# A nanobody for the Nitrosopumilus output domain-containing protein

The target is an output domain-containing protein from the archaeon Nitrosopumilus, and the binder is a nanobody. Every structure and every verdict on binding here was computed; nothing was tested at the bench.

Target sequence: MISDSQENIRKALISFVVERVLLDVGKLALDDVGDRLYKKYRCYFSDCYEHPEYLREILYEIFGDGYNSITAKIQKRLADLQEEKPIAGFLKVLCS

Starting binder sequence: DVQLVESGGGSVQAGGSLRLSCAASGRSVSDFAMAWFRQAPGKEREFVVAITAITGSTSYADSVKGRFTISVDNAKDTVYLQMNSLKPEDTAVYYCAAFTLVSGSNGFEAYWGLGTQVTVSS

Modelled complex:
């Protein structure tokens, strides 16, 4: 069983990584993803850890065929944490 | 590296309020997931709340939801924790933490402040 503190650290780190990757693409891209997550799912970036499928759908809607470039950047930043099953699970859904 | 200095701790009666501050220097708070942890005597350090300075997205431990509010002032590189409706079980040393991922590391990097004591009397 994963401790509540460990899970919350993962949640915060995933939010940070997603937000940083999108900000590096552009402020408009970050804002567009955030707005769509809220309007469609009533979710924030902090919820992406628990709902990677929502993030994937929104990224595809915005970037089309280019969404793989975004998810690859997220995966690269999380590469050193992929041994953790929750992180591997998140990436498996996000990158599918 | 980032240096974190907490302030605002003290003693208060149950039901009272305190506001903690965490001043960051060396690097911008936007480079991190910022968080508060706490540690009561004889217990392990536990997560309280986190925020990203990029969008202000937050995540709270269940035990503090509705009572604690985290915020960030990017211009001052300072994170705040407003603690309302305090209970004796909130008594702890409160630590500010900054988390980031570093390329080539075996995990995340964590930076910690020295902590500030919060004591809640019944």
């Amino acid at each position: 069983m994963i401790s509540d503190s460990q899970e919350n650290i993962r949640k915060a780190l995933i939010s940070f990584v997603v937000e940083r990757v999108l900000l590096d693409v552009g402020k408009l891209a970050l804002d567009d993803v955030g707005d769509r997550l809220y309007k469609k799912y009533r979710c924030y970036f902090s919820d992406c850890y628990e709902h990677p499928e929502y993030l994937r759908e929104i990224l595809y809607e915005i970037f089309g065929d280019g969404y793989n470039s975004i998810t690859a950047k997220i995966q690269k930043r999380l590469a050193d944490l992929q041994e953790e099953k929750p992180i591997a699970g998140f990436l498996k859904v996000l990158c599918s | 590296d980032v240096q974190l200095v907490e302030s605002g701790g003290g003693s208060v009666q149950a039901g009272g309020s305190l506001r903690l501050s965490c001043a960051a220097s060396g690097r911008s708070v936007s480079d991190f997931a910022m968080a508060w942890f706490r540690q009561a005597p004889g217990k392990e350090r536990e997560f309280v709340v986190a925020i990203t300075a990029i969008t202000g997205s937050t995540s709270y431990a269940d035990s503090v939801k509705g009572r604690f509010t985290i915020s960030v002032d990017n211009a001052k590189d300072t994170v705040y924790l407003q603690m309302n409706s305090l209970k004796p079980e909130d008594t702890a040393v409160y630590y500010c933490a900054a988390f980031t991922l570093v390329s080539g590391s075996n995990g995340f990097e964590a930076y910690w402040g020295l902590g500030t004591q919060v004591t809640v009397s019944s």

Residues are numbered sequentially along each chain, not by an antibody scheme.

## The site

The binder sat on a mostly helical face of the target. Greasy residues (Ile9, Leu13, Phe16, Val17, Leu81) lay among charged ones (Lys11, Glu19, Arg20, Asp80), with Ser46 at one edge. In the starting design, CDR1 Asp31 formed a salt bridge with target Arg20. In CDR2, Thr52, Ile54 and Thr55 surrounded target Phe16 and Glu19, while Ser57 hydrogen-bonded to target Ser46. In CDR3, Phe99 and Phe108 covered target Ile9 and Leu13, Leu101 met target Val17 and Leu81, and the Gly104 backbone hydrogen-bonded to target Asp80.

Each design below added its mutations to the best design so far, and replaced it only if predicted to bind better.

## V102S and F108Y

Both mutations were in CDR3. Val102 only grazed target Asp80, while Phe108 lay against target Ile9 and Leu13. The variant's engagement with the target was predicted to intensify, so both mutations were carried forward. Tyr108 kept the contacts of Phe108, and Ser102 still only grazed Asp80. New hydrogen bonds appeared elsewhere, from the binder's Arg45 backbone to target Ser5 and from binder Ser59 to target Lys11. They may have helped, but the two mutations cannot be separated.

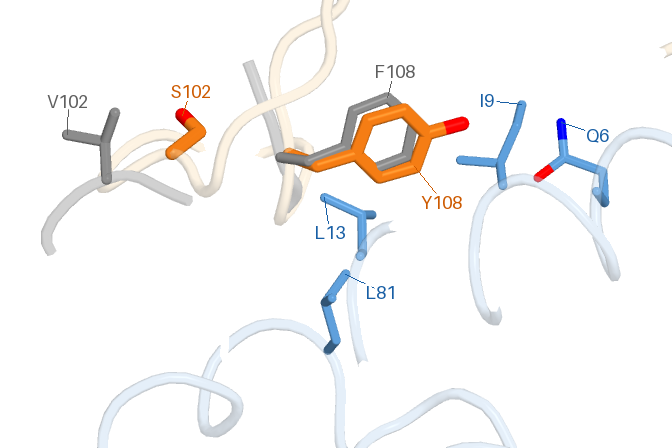
V102S and F108Y in CDR3, near target Ile9, Leu13 and Leu81; old side chains are gray, new ones orange and target residues blue. These views use one predicted model apiece and draw its polar contacts as dashes; the text follows the consensus of the predictions, so the two can differ.

## F32L and T55L

CDR1 Phe32 lightly touched target Phe16. CDR2 Thr55 hydrogen-bonded to target Glu19 through both side chain and backbone, and rested on target Leu30 and Phe45. Carrying F32L and T55L, the binder was predicted to be badly impaired in binding relative to the best design so far. Leu55 kept the greasy contacts but lost both hydrogen bonds to Glu19, a likely cost since leucine's side chain cannot form one. Leu32 touched Phe16 as lightly as before.

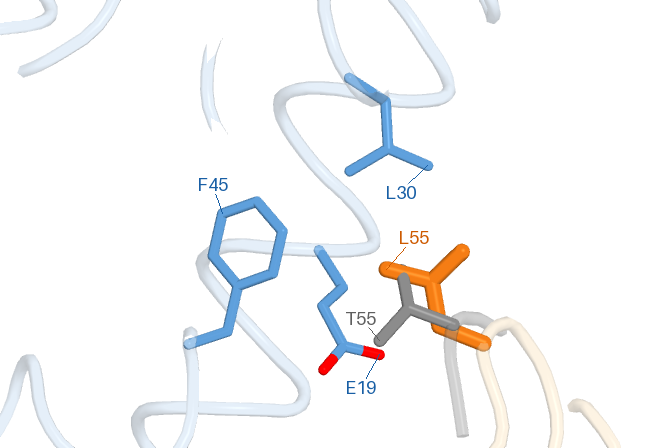
T55L in CDR2, beside target Glu19, Leu30 and Phe45.

## F99W and S102T

Phe99 in CDR3 lay against target Ile9 and Leu13; its neighbor Ser102 brushed target Asp80. With F99W and S102T in place, the binder was predicted to bind the target far worse. Trp99 kept Ile9 but lost Leu13, and Thr102 made no steady contact. The larger ring system probably fitted this spot less well, though the design also lost the hydrogen bonds to target Ser5 and Lys11.

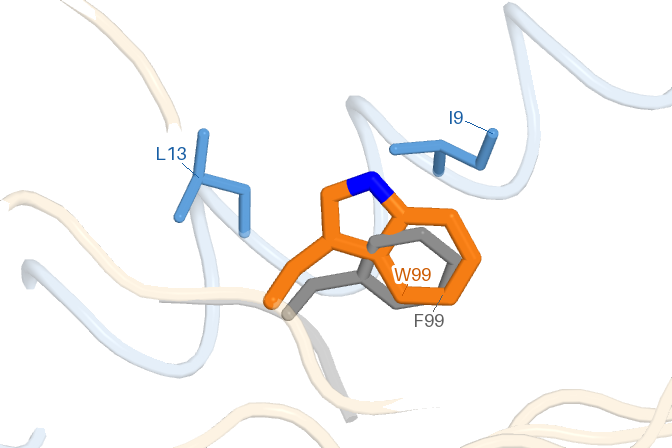
F99W in CDR3, beside target Ile9 and Leu13.

## I54S and S102L

Ile54 in CDR2 pressed against target Phe16, Glu19 and Arg20, while Ser102 grazed target Asp80. As a variant of the best design so far, this one was predicted to be a much weaker binder. Ser54 made only light contact with target Arg20 and Leu23, and Leu102 still merely grazed Asp80. The small, polar serine probably could not replace isoleucine's greasy surface against Phe16.

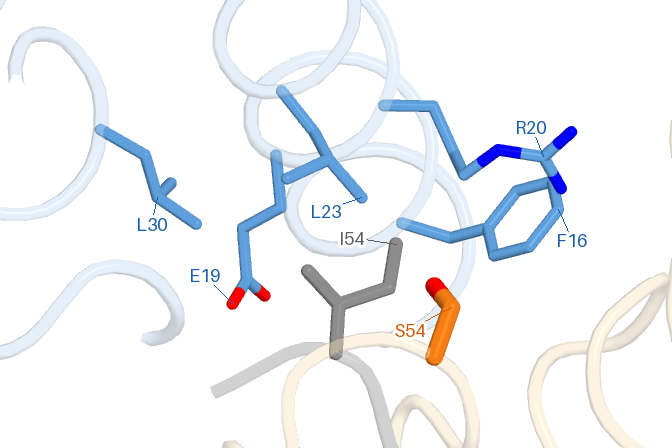
I54S in CDR2, with target Phe16, Glu19, Arg20 and Leu23.

## I54S and T55S

I54S returned, now beside T55S, so that neighbors touching target Phe16, Glu19, Leu30 and Phe45 both became serine. The bottom line was much poorer predicted binding. Ser55 kept its side-chain hydrogen bond to Glu19 but lost the contacts with Leu30 and Phe45, and Ser54 only skimmed Glu19. Loss of greasy surface is the likely reason, shared between the two positions.

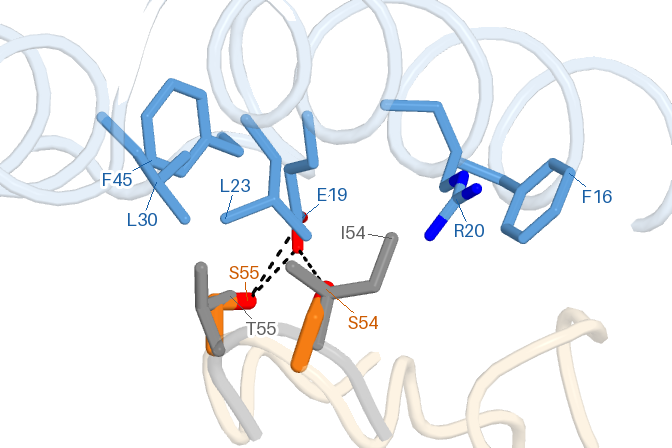
I54S and T55S in CDR2, with target Phe16, Glu19, Leu30 and Phe45.

## S57F and S59N

Ser57 in CDR2 hydrogen-bonded through its side chain to both the side chain and backbone of target Ser46. Ser59 hydrogen-bonded to target Lys11. The variant's engagement with the target was predicted to fade sharply. Phe57 moved onto target Tyr44, and Asn59 hydrogen-bonded to target Asn8 while still touching Lys11. Phenylalanine's side chain cannot replace serine's hydrogen bonds, which probably hurt; the part played by Asn59 is unclear.

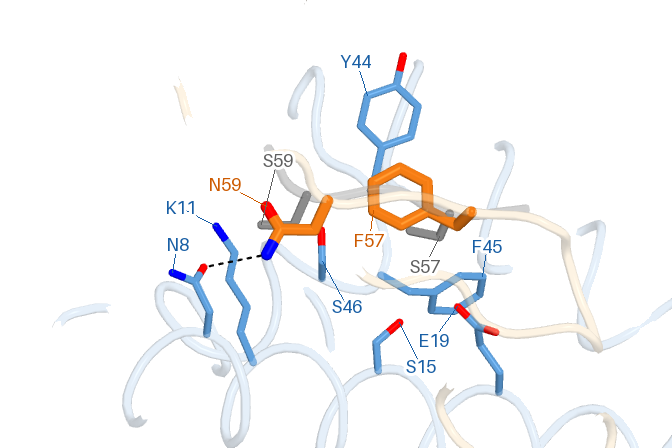
S57F and S59N in CDR2, with target Asn8, Lys11, Tyr44 and Ser46.

## D31T and S59R

By this stage CDR1 Asp31 made only light contact with target Phe16 and Arg20, while Ser59 still hydrogen-bonded to target Lys11. Carrying D31T and S59R, the binder was predicted to be impaired in binding relative to the best design so far. Arg59 gained hydrogen bonds to target Asn8 but sat close to Lys11, where two positive charges likely repel. Thr31 no longer reached Arg20, so either mutation could have contributed.

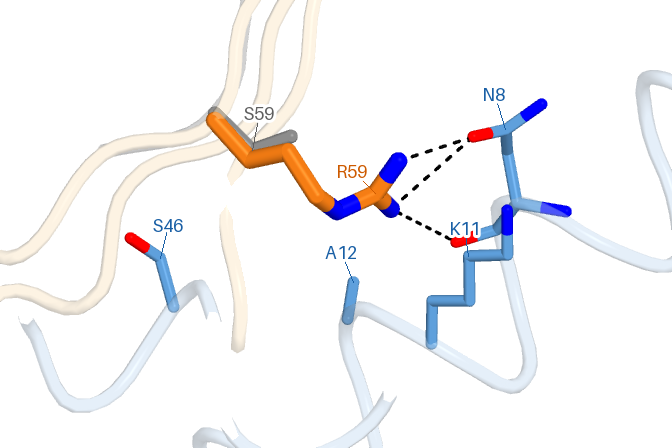
S59R in CDR2, with target Asn8 and Lys11.

## S57F and Y108S

S57F was tried again, this time with Y108S, which replaced the CDR3 ring lying on target Ile9 and Leu13. The binder was predicted to bind the target far worse. The model did not settle on a dependable arrangement, so no new contacts can be read from it. The mutations removed Ser57's hydrogen-bonding group and Tyr108's aromatic ring, and either loss may have mattered.

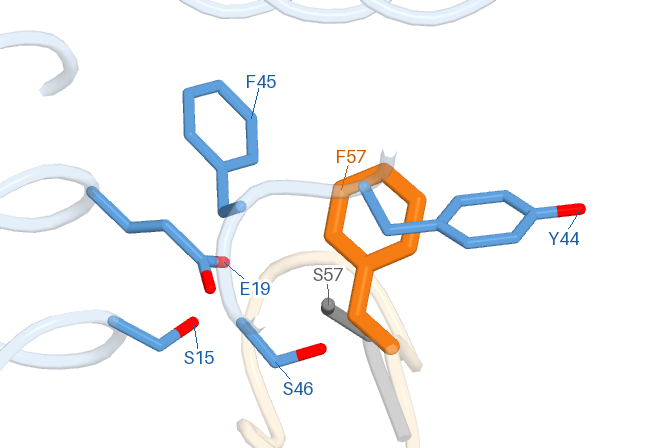
S57F in CDR2, with target Tyr44, Phe45 and Ser46.

## T55D and Y108S

Y108S now accompanied T55D, which placed an acid where Thr55 had hydrogen-bonded to target Glu19 and touched target Leu30 and Phe45. As a variant of the best design so far, this was predicted to be a much weaker binder. Again the predicted pose was too uncertain to give contacts. An aspartate near Glu19 would bring like charges together, a plausible cause alongside the lost ring at 108.

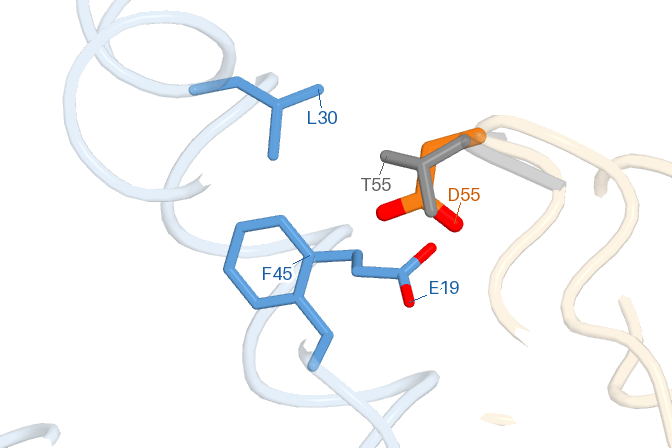
T55D laid onto the earlier design's pose, with target Glu19, Leu30 and Phe45.

## T100M and G107H

Both CDR3 residues made light contacts: Thr100 with target Leu13 and Phe16, Gly107 with target Asp80 and Leu81. The bottom line was poorer predicted binding. Met100 kept Leu13 but not Phe16, and His107 touched the same residues as glycine had. These small changes do not explain the result.

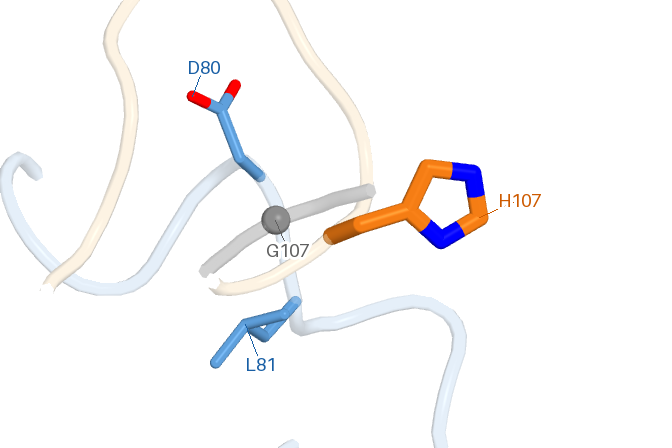
G107H in CDR3, with target Asp80 and Leu81.

## T52R and F99P

Thr52 in CDR2 touched target Ser15, Phe16 and Glu19, with a hydrogen bond to Glu19. Phe99 covered target Ile9 and Leu13. The variant's engagement with the target was predicted to fade sharply, and no reliable pose emerged. Arginine put a bulky charge beside Phe16, and proline removed an aromatic ring; either could have been harmful.

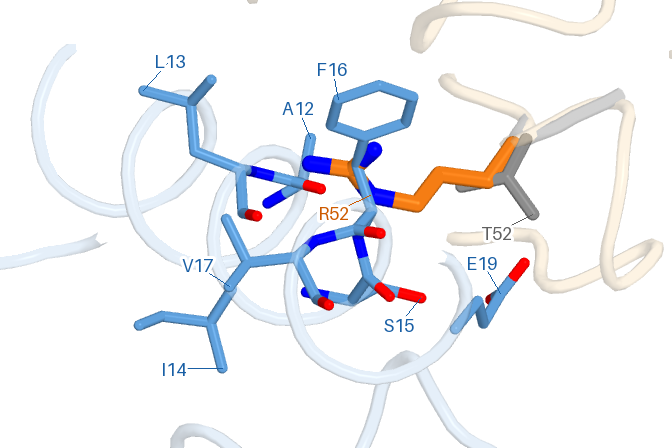
T52R laid onto the earlier design's pose, with target Ser15, Phe16 and Glu19.

## D31M and I54Y

Asp31 lightly touched target Phe16 and Arg20, and Ile54 pressed on target Phe16, Glu19 and Arg20. Carrying D31M and I54Y, the binder was predicted to be badly impaired in binding relative to the best design so far. Tyr54 shifted to target Leu23 and Leu30, giving up all three earlier contacts, and the backbone hydrogen bond from binder Thr55 to Glu19 disappeared. Tyrosine's larger ring probably did not fit where isoleucine had.

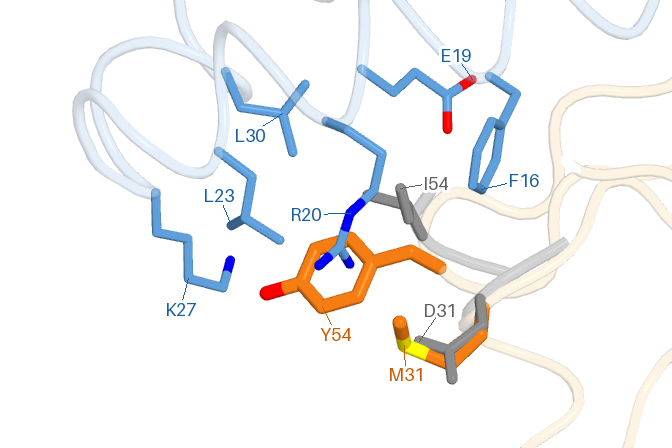
D31M and I54Y, with target Phe16, Arg20, Leu23 and Leu30.

## I54R and S103R

Ile54 was replaced once more, while CDR3 Ser103, which grazed target Asp80, also became arginine. The binder was predicted to bind the target far worse. Arg54 touched only target Leu23, losing Phe16, Glu19 and Arg20; Arg103 still just grazed Asp80. A positive charge near target Arg20 is a likely penalty, on top of the lost greasy contact.

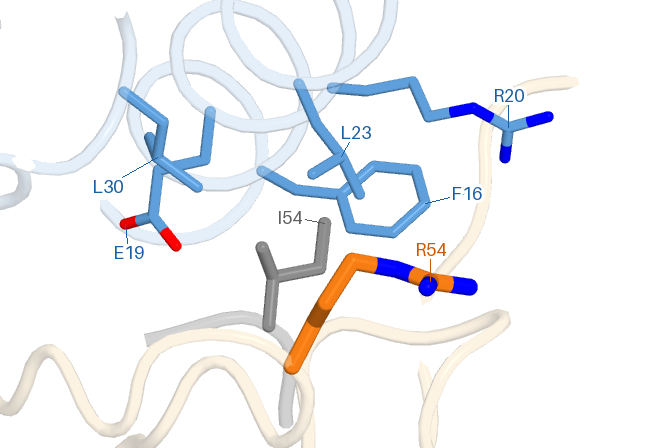
I54R in CDR2, with target Phe16, Glu19, Arg20 and Leu23.

## T52D and T100P

Thr52 contacted target Ser15, Phe16 and Glu19, and Thr100 lightly touched target Leu13 and Phe16. As a variant of the best design so far, this was predicted to be a much weaker binder. The whole binder took a different pose, with Asp52 hydrogen-bonded to target Asn8 and Pro100 against target Tyr44. A charge at 52 probably suited the old spot beside Phe16 poorly, but T100P may also have driven the shift.

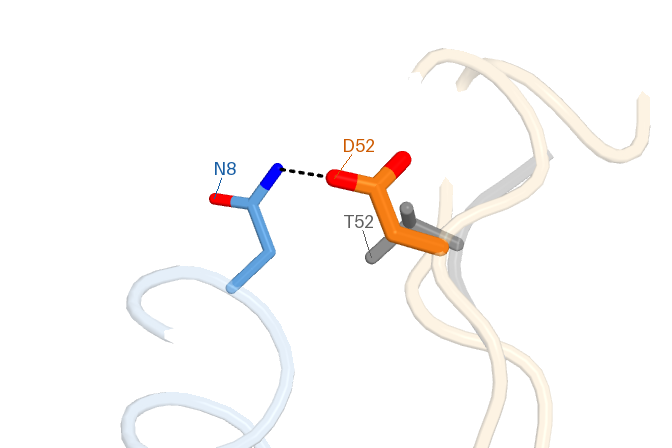
T52D with the old binder laid onto the new pose, near target Asn8.

## F32E and Y108V

Phe32 brushed target Phe16, while Tyr108 lay on target Ile9 and Leu13. The bottom line was much poorer predicted binding. Val108 kept Leu13 but lost Ile9, plausibly because it is smaller and has no ring. Glu32 still only brushed Phe16, although it put a charge beside a greasy residue. Backbone hydrogen bonds from binder Ser30 to target Arg20 and from binder Arg45 to target Ser5 were also lost.

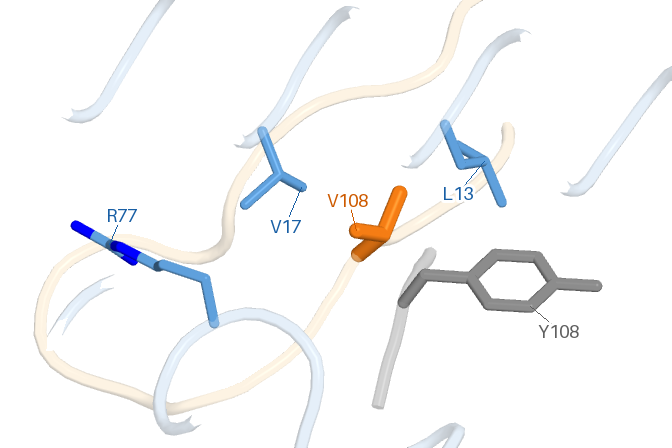
Y108V with the old binder laid onto the new pose, near target Leu13 and Val17.

## S105K and N106G

These CDR3 neighbors did little at the interface: Ser105 had no steady target contact, and Asn106 grazed target Leu81. The variant's engagement with the target was predicted to intensify, and both mutations were carried forward. Lys105 and Gly106 now lightly touched target Asp80, and the binder's Gly107 gained a backbone-to-backbone hydrogen bond with it. Lysine's positive charge likely suits this acid, though N106G may have contributed as much.

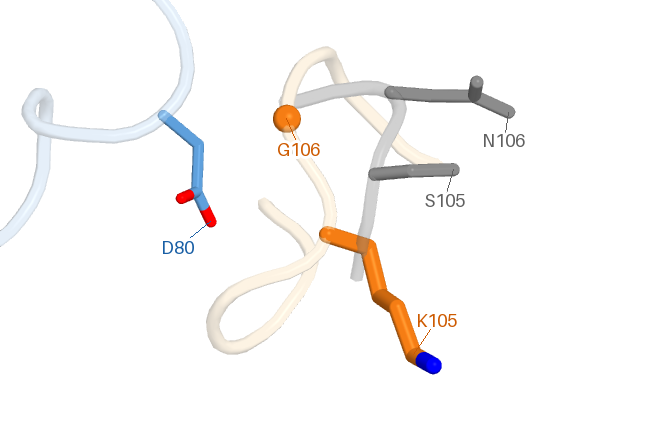
S105K and N106G with the old binder laid onto the new pose, near target Asp80.

## S30I and L101P

CDR1 Ser30 lightly touched target Phe16 and Arg20. CDR3 Leu101 lay against target Leu13, Leu78 and Leu81. Carrying S30I and L101P, the binder was predicted to be improved in binding relative to the best design so far, and both mutations were kept. Pro101 gave up Leu78 but gained target Phe16 and Val17, while Ile30 also reached target Leu23. More greasy contact is the likely benefit, not assignable to one mutation.

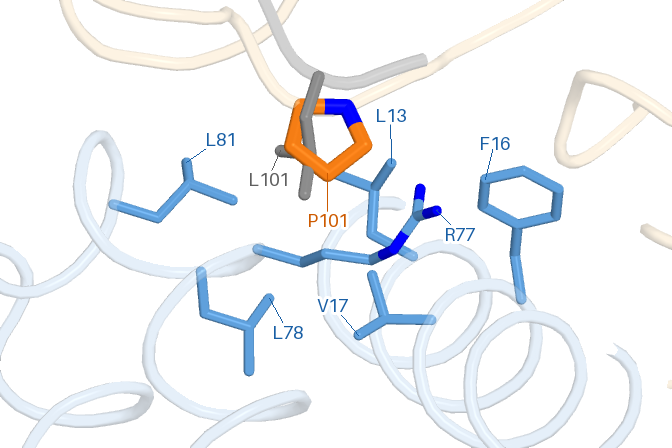
L101P in CDR3, with target Leu13, Phe16, Val17 and Leu81.

## F99Y and Y108F

This pair moved a hydroxyl from one CDR3 ring to the other. Phe99 lay on target Ile9 and Leu13; Tyr108 touched those and Leu81, and now hydrogen-bonded to target Gln6. The binder was predicted to bind the target worse. Both new rings kept their greasy contacts, but Phe108 lost the hydrogen bond to Gln6, as it has no hydroxyl. That is a likely cause, though F99Y was not tested alone.

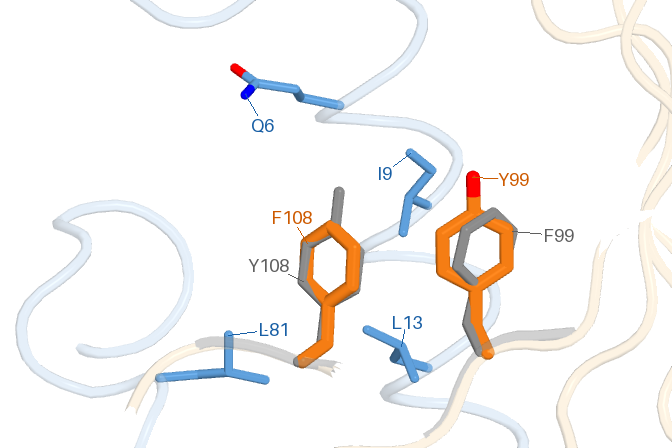
F99Y and Y108F in CDR3, with target Gln6, Ile9, Leu13 and Leu81.

## The best design overall

The best design overall was therefore the one that carried S30I, L101P, V102S, S105K, N106G and F108Y. It was predicted to bind far better than the starting design.

Best binder sequence: DVQLVESGGGSVQAGGSLRLSCAASGRSVIDFAMAWFRQAPGKEREFVVAITAITGSTSYADSVKGRFTISVDNAKDTVYLQMNSLKPEDTAVYYCAAFTPSSGKGGYEAYWGLGTQVTVSS

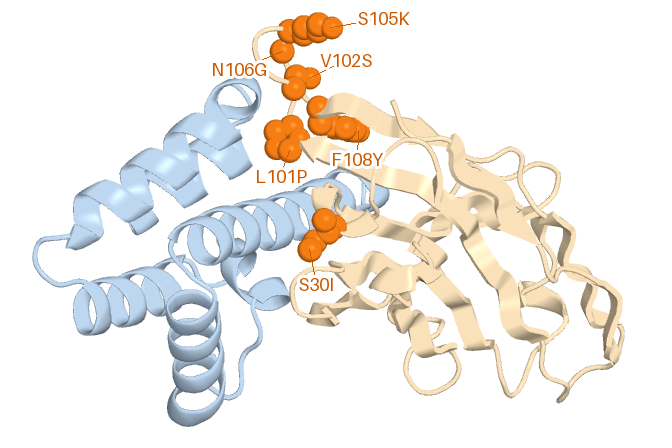
The whole complex, with the target pale blue, the binder pale orange and the side chains that differ from the start shown as orange spheres.

## What this target wants from a binder

The predictions favor a CDR2 that stays close to its starting form. At 54, isoleucine suits the patch around target Phe16, Glu19 and Arg20; serine, tyrosine and arginine all lost contact with Phe16. At 55, threonine combines hydrogen bonding to target Glu19 with contact to Leu30 and Phe45. Leucine and serine each kept only part of that, and aspartate risks repulsion. Position 52 favors a small, uncharged side chain, and 57 one that can hydrogen-bond to target Ser46. At 59, serine looks safest, and a positive charge beside target Lys11 is best avoided. All these replacements were tested in pairs, so the size of each effect remains uncertain.

In CDR3, the predictions favor phenylalanine at 99 and tyrosine at 108: an aromatic pair over target Ile9 and Leu13, with the tyrosine also able to reach Gln6. Proline at 101 appears to suit the greasy groove near target Phe16, Val17 and Leu81. Around 102 to 107, a compact loop with lysine at 105 appears to suit target Asp80, and bulk at 107 is a doubtful choice.

CDR1 is less clear. Isoleucine at 30 came with a gain, whereas changes at 31 and 32 appeared only in weaker predicted designs, always alongside another mutation. Testing the paired mutations singly would settle the most.